Designing a minibinder against a Lactobacillus DUF2087 domain-containing protein

The target is a DUF2087 domain-containing protein from Lactobacillus: MGNQMMENKEIIARYLDNNGVVKTWPAKAKKRLLILQYLATKFEPTKKYSEQEVNLILMKYISDYVTRRRDLVENHLLSRTDDGRTYWLNTDASSSKN

The starting minibinder is: QSQQQKEEEIKKLEKMIEAIIEKIRQILEENPGISEQLRQLFERFKDNFEMNPDDLEAMKSIFRMAKLLLQMVMEEAQQQ

The predicted pose of the binder on its target:
């Protein structure tokens, strides 16, 4: 019942520096997912981003932003068009389309 | 031979990125009014480049970011 963002940051704190920058990419998948969820919090709901805008946001917090951007999409935290030109935060059912 | 071509492309990208980094550094030094946010973004970019991955796709992404950062820095400098 606690705030998921606050609990996730406490769990991953040893992988962050004092400015919230990821210093270590952990080996365990559970920790990796928590870091990806932390990175997802840096995106505004319903805003659309280009690839470079996503990279600009990610590089504030992690150095390996190319791989992490792919991870965010593969873990359904970001969505993107097939051509990779547009990204957005995958936050709720209202962003579903068929 | 395609592995050799990939290594040569990485070396070219590294040199181009290094040149862009030096250019950005000079502009930031010459223009104290450029934002702290952009300066911090440049520091993170340099940290990423210093990890210097041997992945061509990562290096291409770093190069695209270098060009974008240079454009952003030049635009703020022109507003001075």
């Amino acid at each position: 019942m606690g705030n998921q963002m606050m609990e996730n940051k406490e769990i991953i704190a040893r992988y962050l520096d004092n400015n919230g920058v990821v210093k270590t990419w952990p080996a365990k998948a559970k920790k990796r997912l928590l870091i990806l969820q932390y990175l997802a919090t840096k995106f505004e709901p319903t805003k659309k981003y280009s690839e470079q805008e996503v990279n600009l946001i990610l590089m504030k917090y992690i150095s390996d932003y190319v791989t992490r951007r792919r991870d965010l999409v593969e873990n359904h935290l970001l969505s993107r068009t097939d051509d990779g030109r547009t990204y957005w935060l995958n936050t709720d059912a209202s962003s579903s389309k068929n | 031979q395609s592995q050799q071509q990939k290594e040569e492309e990485i070396k070219k990208l590294e040199k181009m990125i290094e040149a862009i980094i030096e250019k950005i550094r000079q502009i930031l030094e010459e223009n104290p009014g450029i934002s702290e946010q952009l300066r911090q973004l440049f520091e993170r970019f340099k940290d990423n480049f210093e990890m210097n991955p041997d992945d061509l796709e990562a290096m291409k992404s770093i190069f695209r970011m270098a060009k974008l950062l240079l454009q952003m820095v030049m635009e703020e400098a022109q507003q001075q």

Every structure and outcome here is computed, and none is measured.

Binder M65, on helix 3, rests against target N55, L56 and M59. After the replacement M65R, does predicted binding go down? Yes, it goes down, and the starting design remains the incumbent, the best so far. The variant has no reliable pose, but arginine's length or positive charge may suit this site poorly.

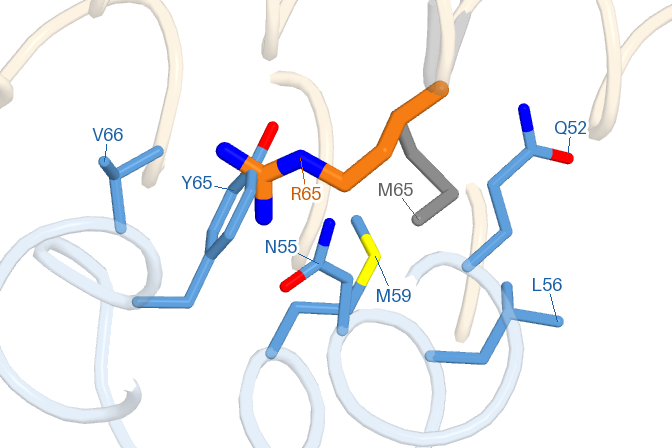
M65R is overlaid on the earlier pose, with the old side chain gray, the new one orange and target residues, including N55, L56 and M59, blue. Dashes in these pictures mark polar contacts in a single prediction; the text goes by what most predictions agree on, which may be fewer bonds.

Binder L68, also on helix 3, lies against target Q52 and L56. Is L68N expected to bind better or worse than the incumbent? Worse; modelled binding drops. Its placement is uncertain, though polar asparagine is probably a poor substitute for leucine beside the target's nonpolar L56.

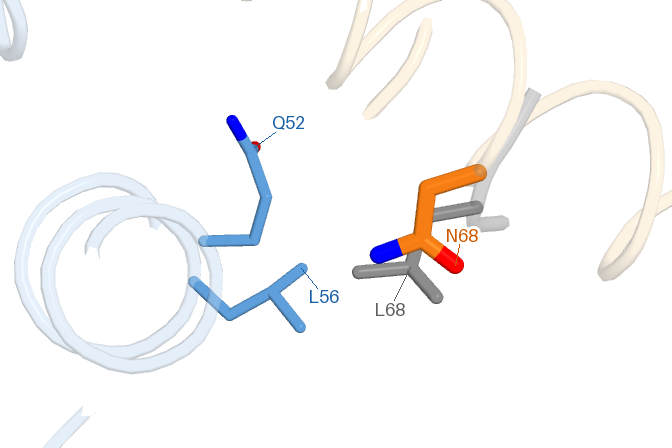
L68N is shown with target Q52 and L56.

Binder F45, on helix 2, touches target M59. Does F45I compromise predicted binding? Yes, it does. No clear bound arrangement emerges. Aromatic rings often pair well with methionine, and the shorter, branched isoleucine may be unable to reproduce that fit.

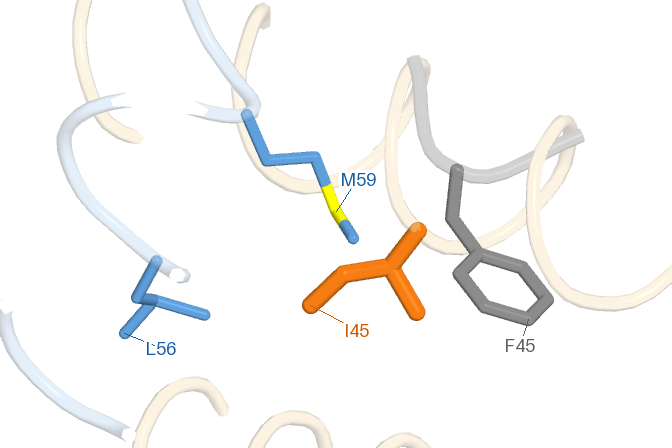
F45I is shown with target L56 and M59.

Binder S61, on helix 3, only grazes target N55, V66 and R69. Does modelled binding fall after S61M? Yes, it falls. The variant cannot be placed with confidence; perhaps a long, nonpolar side chain crowds this largely polar spot.

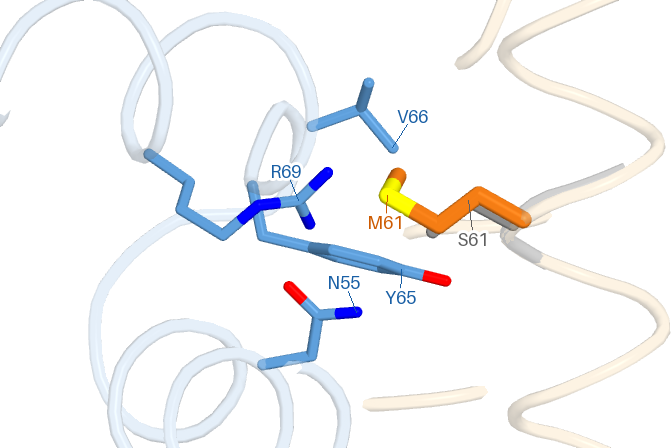
S61M is overlaid on the earlier pose beside target N55, Y65, V66 and R69.

S61L puts leucine in place of the same lightly engaged serine. Is the prediction better or worse? Worse; computed binding drops, again without a dependable pose. The two results suggest that this position prefers a small side chain, a hydrogen-bonding one, or both.

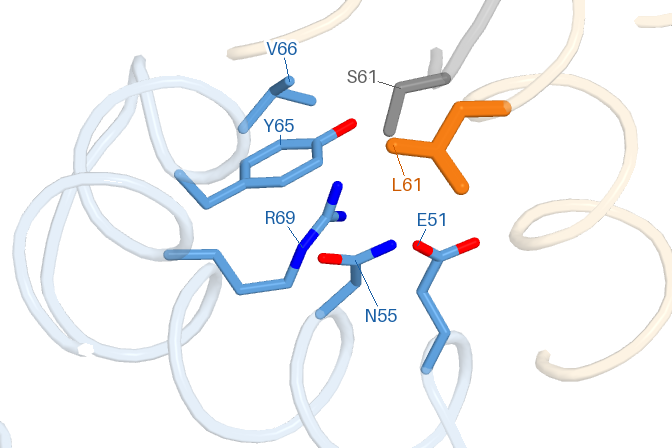
S61L appears among target E51, N55, Y65, V66 and R69.

Binder N48, on helix 2, leans on target Y65. Does N48F compromise binding relative to the incumbent? Yes, it is predicted to. The bound geometry is unresolved. A nearby tyrosine does not guarantee ring stacking, and phenylalanine may be too bulky here or lack a needed polar group.

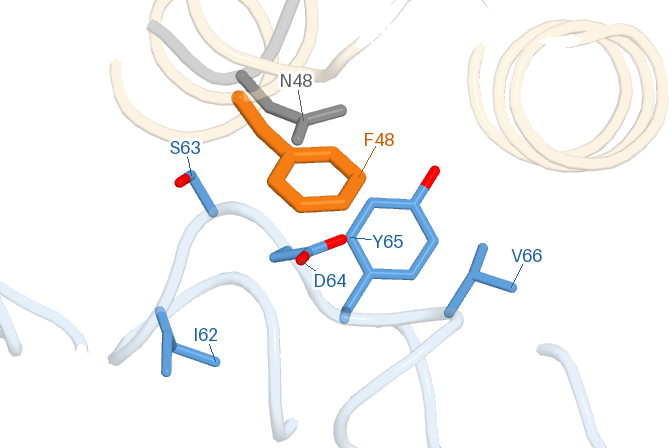
N48F is overlaid on the earlier pose along target residues I62 to V66.

Binder Q37, on helix 2, has no lasting contact with the target. Does predicted binding go down with Q37E? No, it goes up, and this variant becomes the incumbent. E37 forms a salt bridge with target K60, while binder R44 loses its hydrogen bond to that lysine's backbone. The charge pair may help in this particular design, although such pairs are often loosely held.

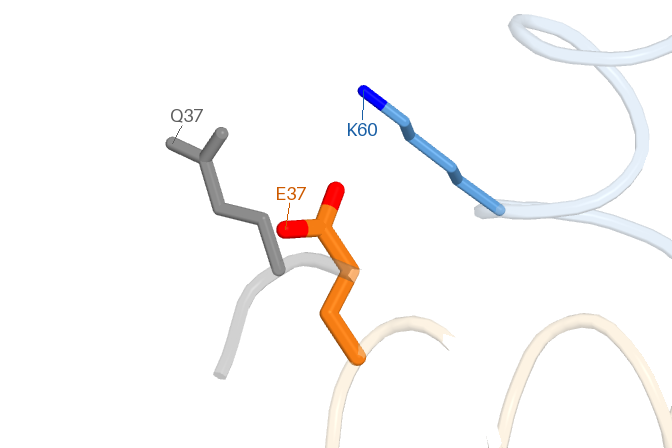
Q37E is shown with target K60.

In the new incumbent, binder N48 sits against target S63, D64 and Y65. Would N48D bind better or worse? Worse, according to the prediction, which yields no trustworthy pose. Aspartate keeps asparagine's shape but gives up its hydrogen-bond donor, and its charge may be repelled by target D64.

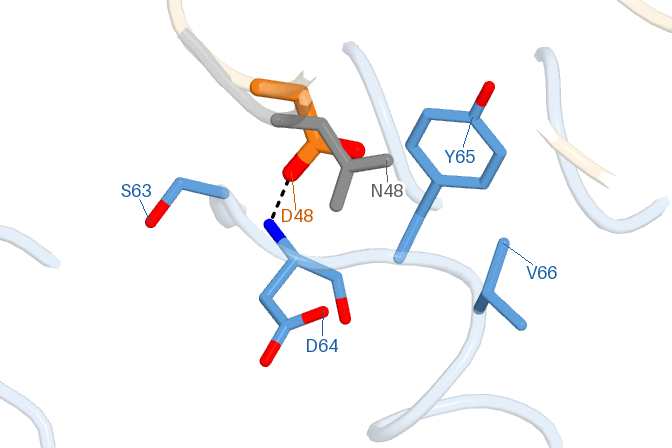
N48D is shown with target S63, D64, Y65 and V66.

Binder A58, on helix 3, just brushes target V66 and R70. Does A58Y harm modelled binding? Yes, it does. Where the variant would sit is unclear, but a tyrosine ring may need more room than this position offers.

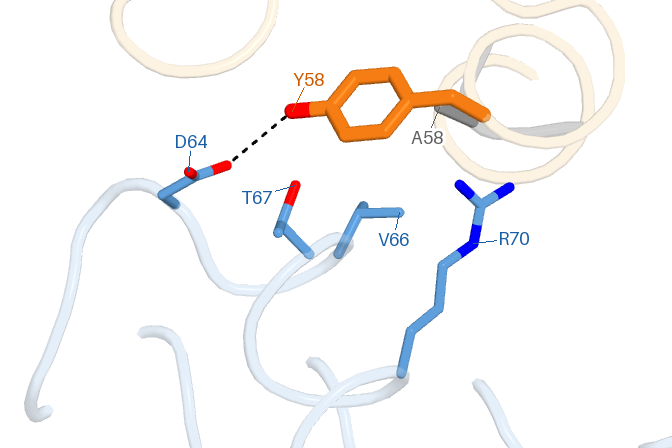
A58Y appears beside target D64, V66, T67 and R70.

Binder D47, on helix 2, hydrogen-bonds to target S63. Is binding expected to decline after D47N? Yes, it declines. N47 keeps no regular contact with the target. The likely reason is that a neutral amide accepts a hydrogen bond less strongly than a charged carboxylate.

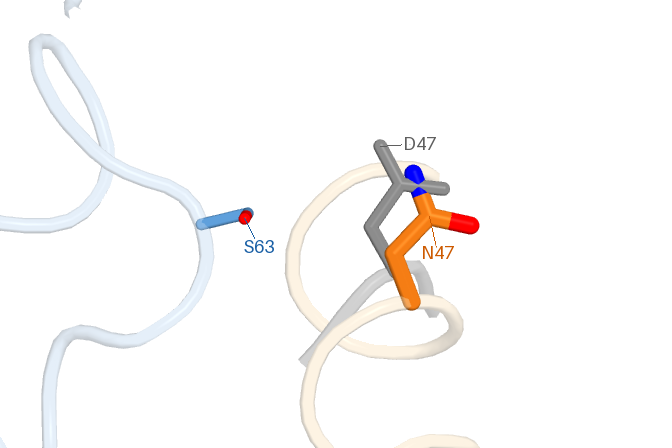
D47N is shown with target S63.

Binder N52, in the loop between helices 2 and 3, makes no consistent target contact. Does N52H fare better or worse? Better; predicted binding improves, and N52H joins Q37E in the incumbent. H52 hydrogen-bonds to target D64 and rests on target V66. Histidine probably helps by reaching further and offering both a polar nitrogen and a flat ring.

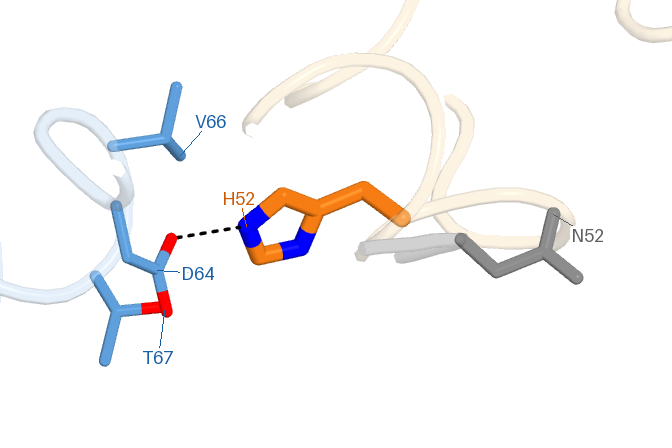
N52H is shown with target D64, V66 and T67.

Binder L68 has no persistent target contact in this incumbent. Does L68A compromise computed binding? Yes, it does. A68 only skims target Q52, while binder L41 loses contact with target K60 and binder R44 with target V21. Since asparagine also fares worse here, leucine may help hold the binder's helices in position even when it touches little of the target.

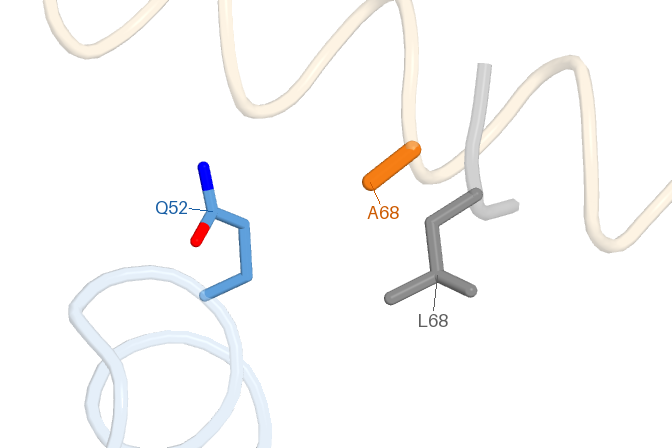
L68A is shown with target Q52.

Binder N48 now lies against target Y65 and hydrogen-bonds to its backbone. Does predicted binding go down after N48K? Yes, by a wide margin, and no convincing pose is found. With phenylalanine, aspartate and lysine all losing ground, the position appears to need a compact, neutral amide that can pair with the target's backbone.

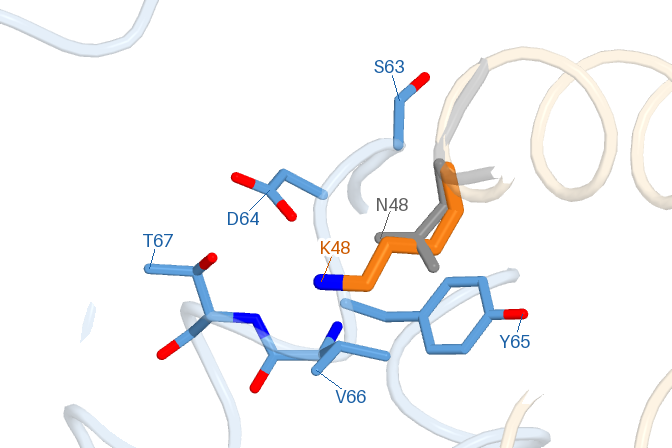
N48K is overlaid on the earlier pose along target residues S63 to T67.

Binder M65 currently touches target Q52, N55, L56 and M59. Is M65D expected to bind better or worse than the incumbent? Far better, and it is carried forward with Q37E and N52H. D65 fits against target N55 and Y65 and hydrogen-bonds to both. Elsewhere, binder R44 and F45 gain packing against target M59, as does binder D47 against target S63. A short hydrogen-bond acceptor may satisfy these polar partners while letting helix 2 settle closer, which would also explain the poor showing of long, positive arginine.

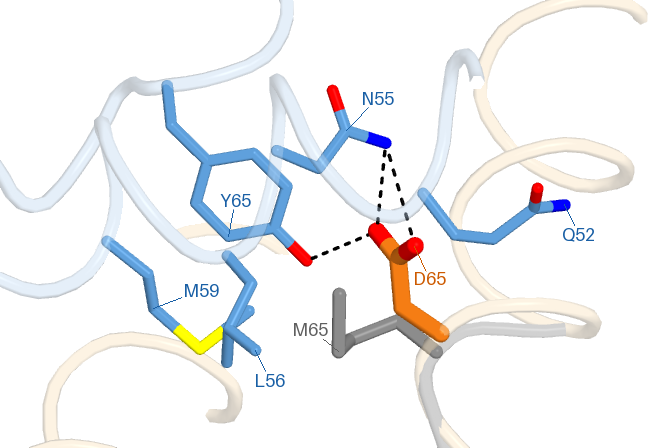
M65D appears among target Q52, N55, L56, M59 and Y65.

Binder E37 by now makes only glancing contact with target K60. Does E37A compromise predicted binding? No, it roughly matches the incumbent, which keeps E37. Alanine has no stable target contact. The earlier salt bridge has already faded, so there is probably little left to lose.

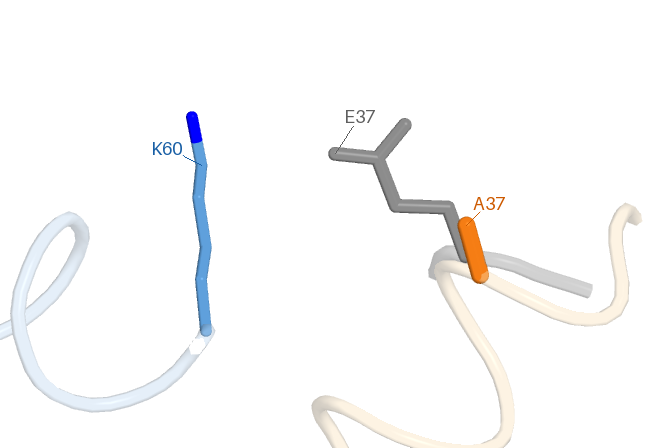
E37A is shown with target K60.

Binder R44, on helix 2, nestles among target V21, M59, K60, I62 and S63, hydrogen-bonding to the backbone of M59 and K60. Does modelled binding fall with R44K? Yes, it falls steeply. K44 retains only packing against target M59 and S63, although binder L68 gains contact with target Q52. The charge is unchanged, so arginine's broad, flat tip and its several hydrogen-bond donors are probably what matter.

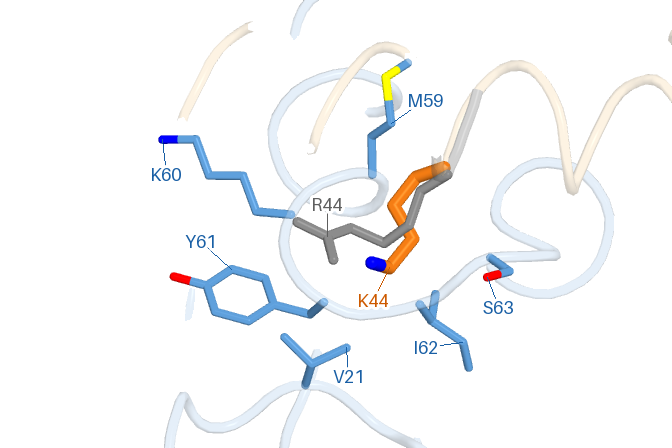
R44K is shown with target V21 and residues M59 to S63.

Binder D55, in the loop before helix 3, forms a salt bridge with target R70. Would D55S bind better or worse? Far worse; predicted binding drops sharply. S55 finds no steady partner on the target, presumably because serine is both shorter and uncharged.

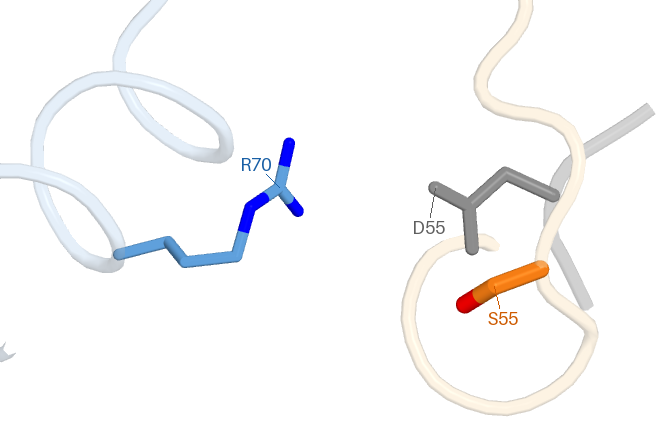
D55S is shown with target R70.

D55N swaps that same partner of target R70 for an amide. Does it compromise computed binding? Yes, it does. The new asparagine also fails to hold a target contact. As it nearly matches aspartate in size, the loss points to the negative charge itself.

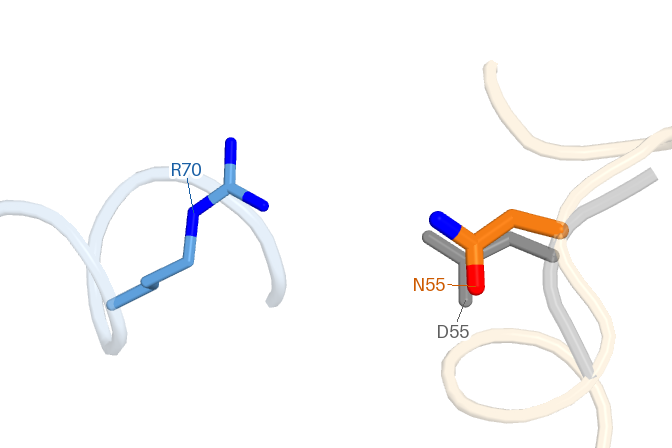
D55N is shown with target R70.

Binder R64, on helix 3, forms a salt bridge with target E51 and lies against target Q52. Does predicted binding go down after R64M? No, it stays about level, and the incumbent keeps R64. M64 preserves the Q52 contact without the salt bridge, while target V66 gains contact with binder I62 and loses it with binder N48. Either the bridge contributes little or the altered packing makes up for it.

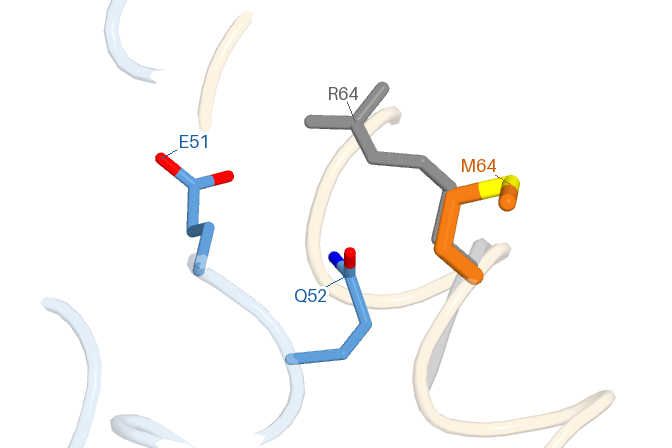
R64M is shown with target E51 and Q52.

The best design overall carries Q37E, N52H and M65D. Its interface is modelled with confidence, and it is predicted to bind far better than the start.

Its sequence is: QSQQQKEEEIKKLEKMIEAIIEKIRQILEENPGISEELRQLFERFKDNFEMHPDDLEAMKSIFRDAKLLLQMVMEEAQQQ

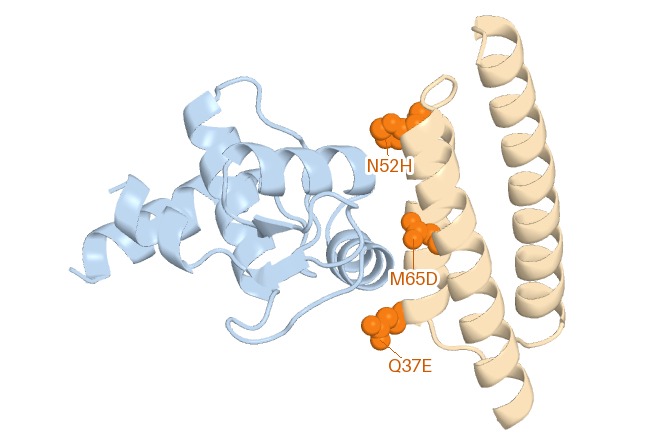
The final complex has the target in pale blue and the binder in pale orange, with side chains that differ from the start as orange spheres.

What does this target want from a binder? The predictions favor closely fitted polar contacts around a modest nonpolar patch. On binder helix 2, they favor arginine at 44 to bond with the backbone of target M59 and K60, aspartate at 47 for target S63, and asparagine at 48 for the backbone of target Y65 and V66. Phenylalanine at binder position 45 covers target M59, alongside binder L41.

In the binder's loop, they favor histidine at 52, facing target D64 and V66, and a negative charge at 55, facing target R70. On helix 3, aspartate at 65 brings the largest predicted gain and pairs with target N55 and Y65. Small, polar serine suits binder position 61, where it hydrogen-bonds to target E51, N55 and R69 in the final model, and leucine is preferred at 68, perhaps as structural support. Binder E57 forms salt bridges with target R69 and R70 despite lying near the like charge of target E51, but no variant tests its value.

The predictions disfavor bulky side chains at binder positions 58 and 61, arginine at 65 and every replacement tried at 48. They also warn against assuming that similar residues are interchangeable, as R44K, D47N and D55N show. Binder positions 37 and 64 look more forgiving in the final design, where either can lose its charge with little change in predicted binding.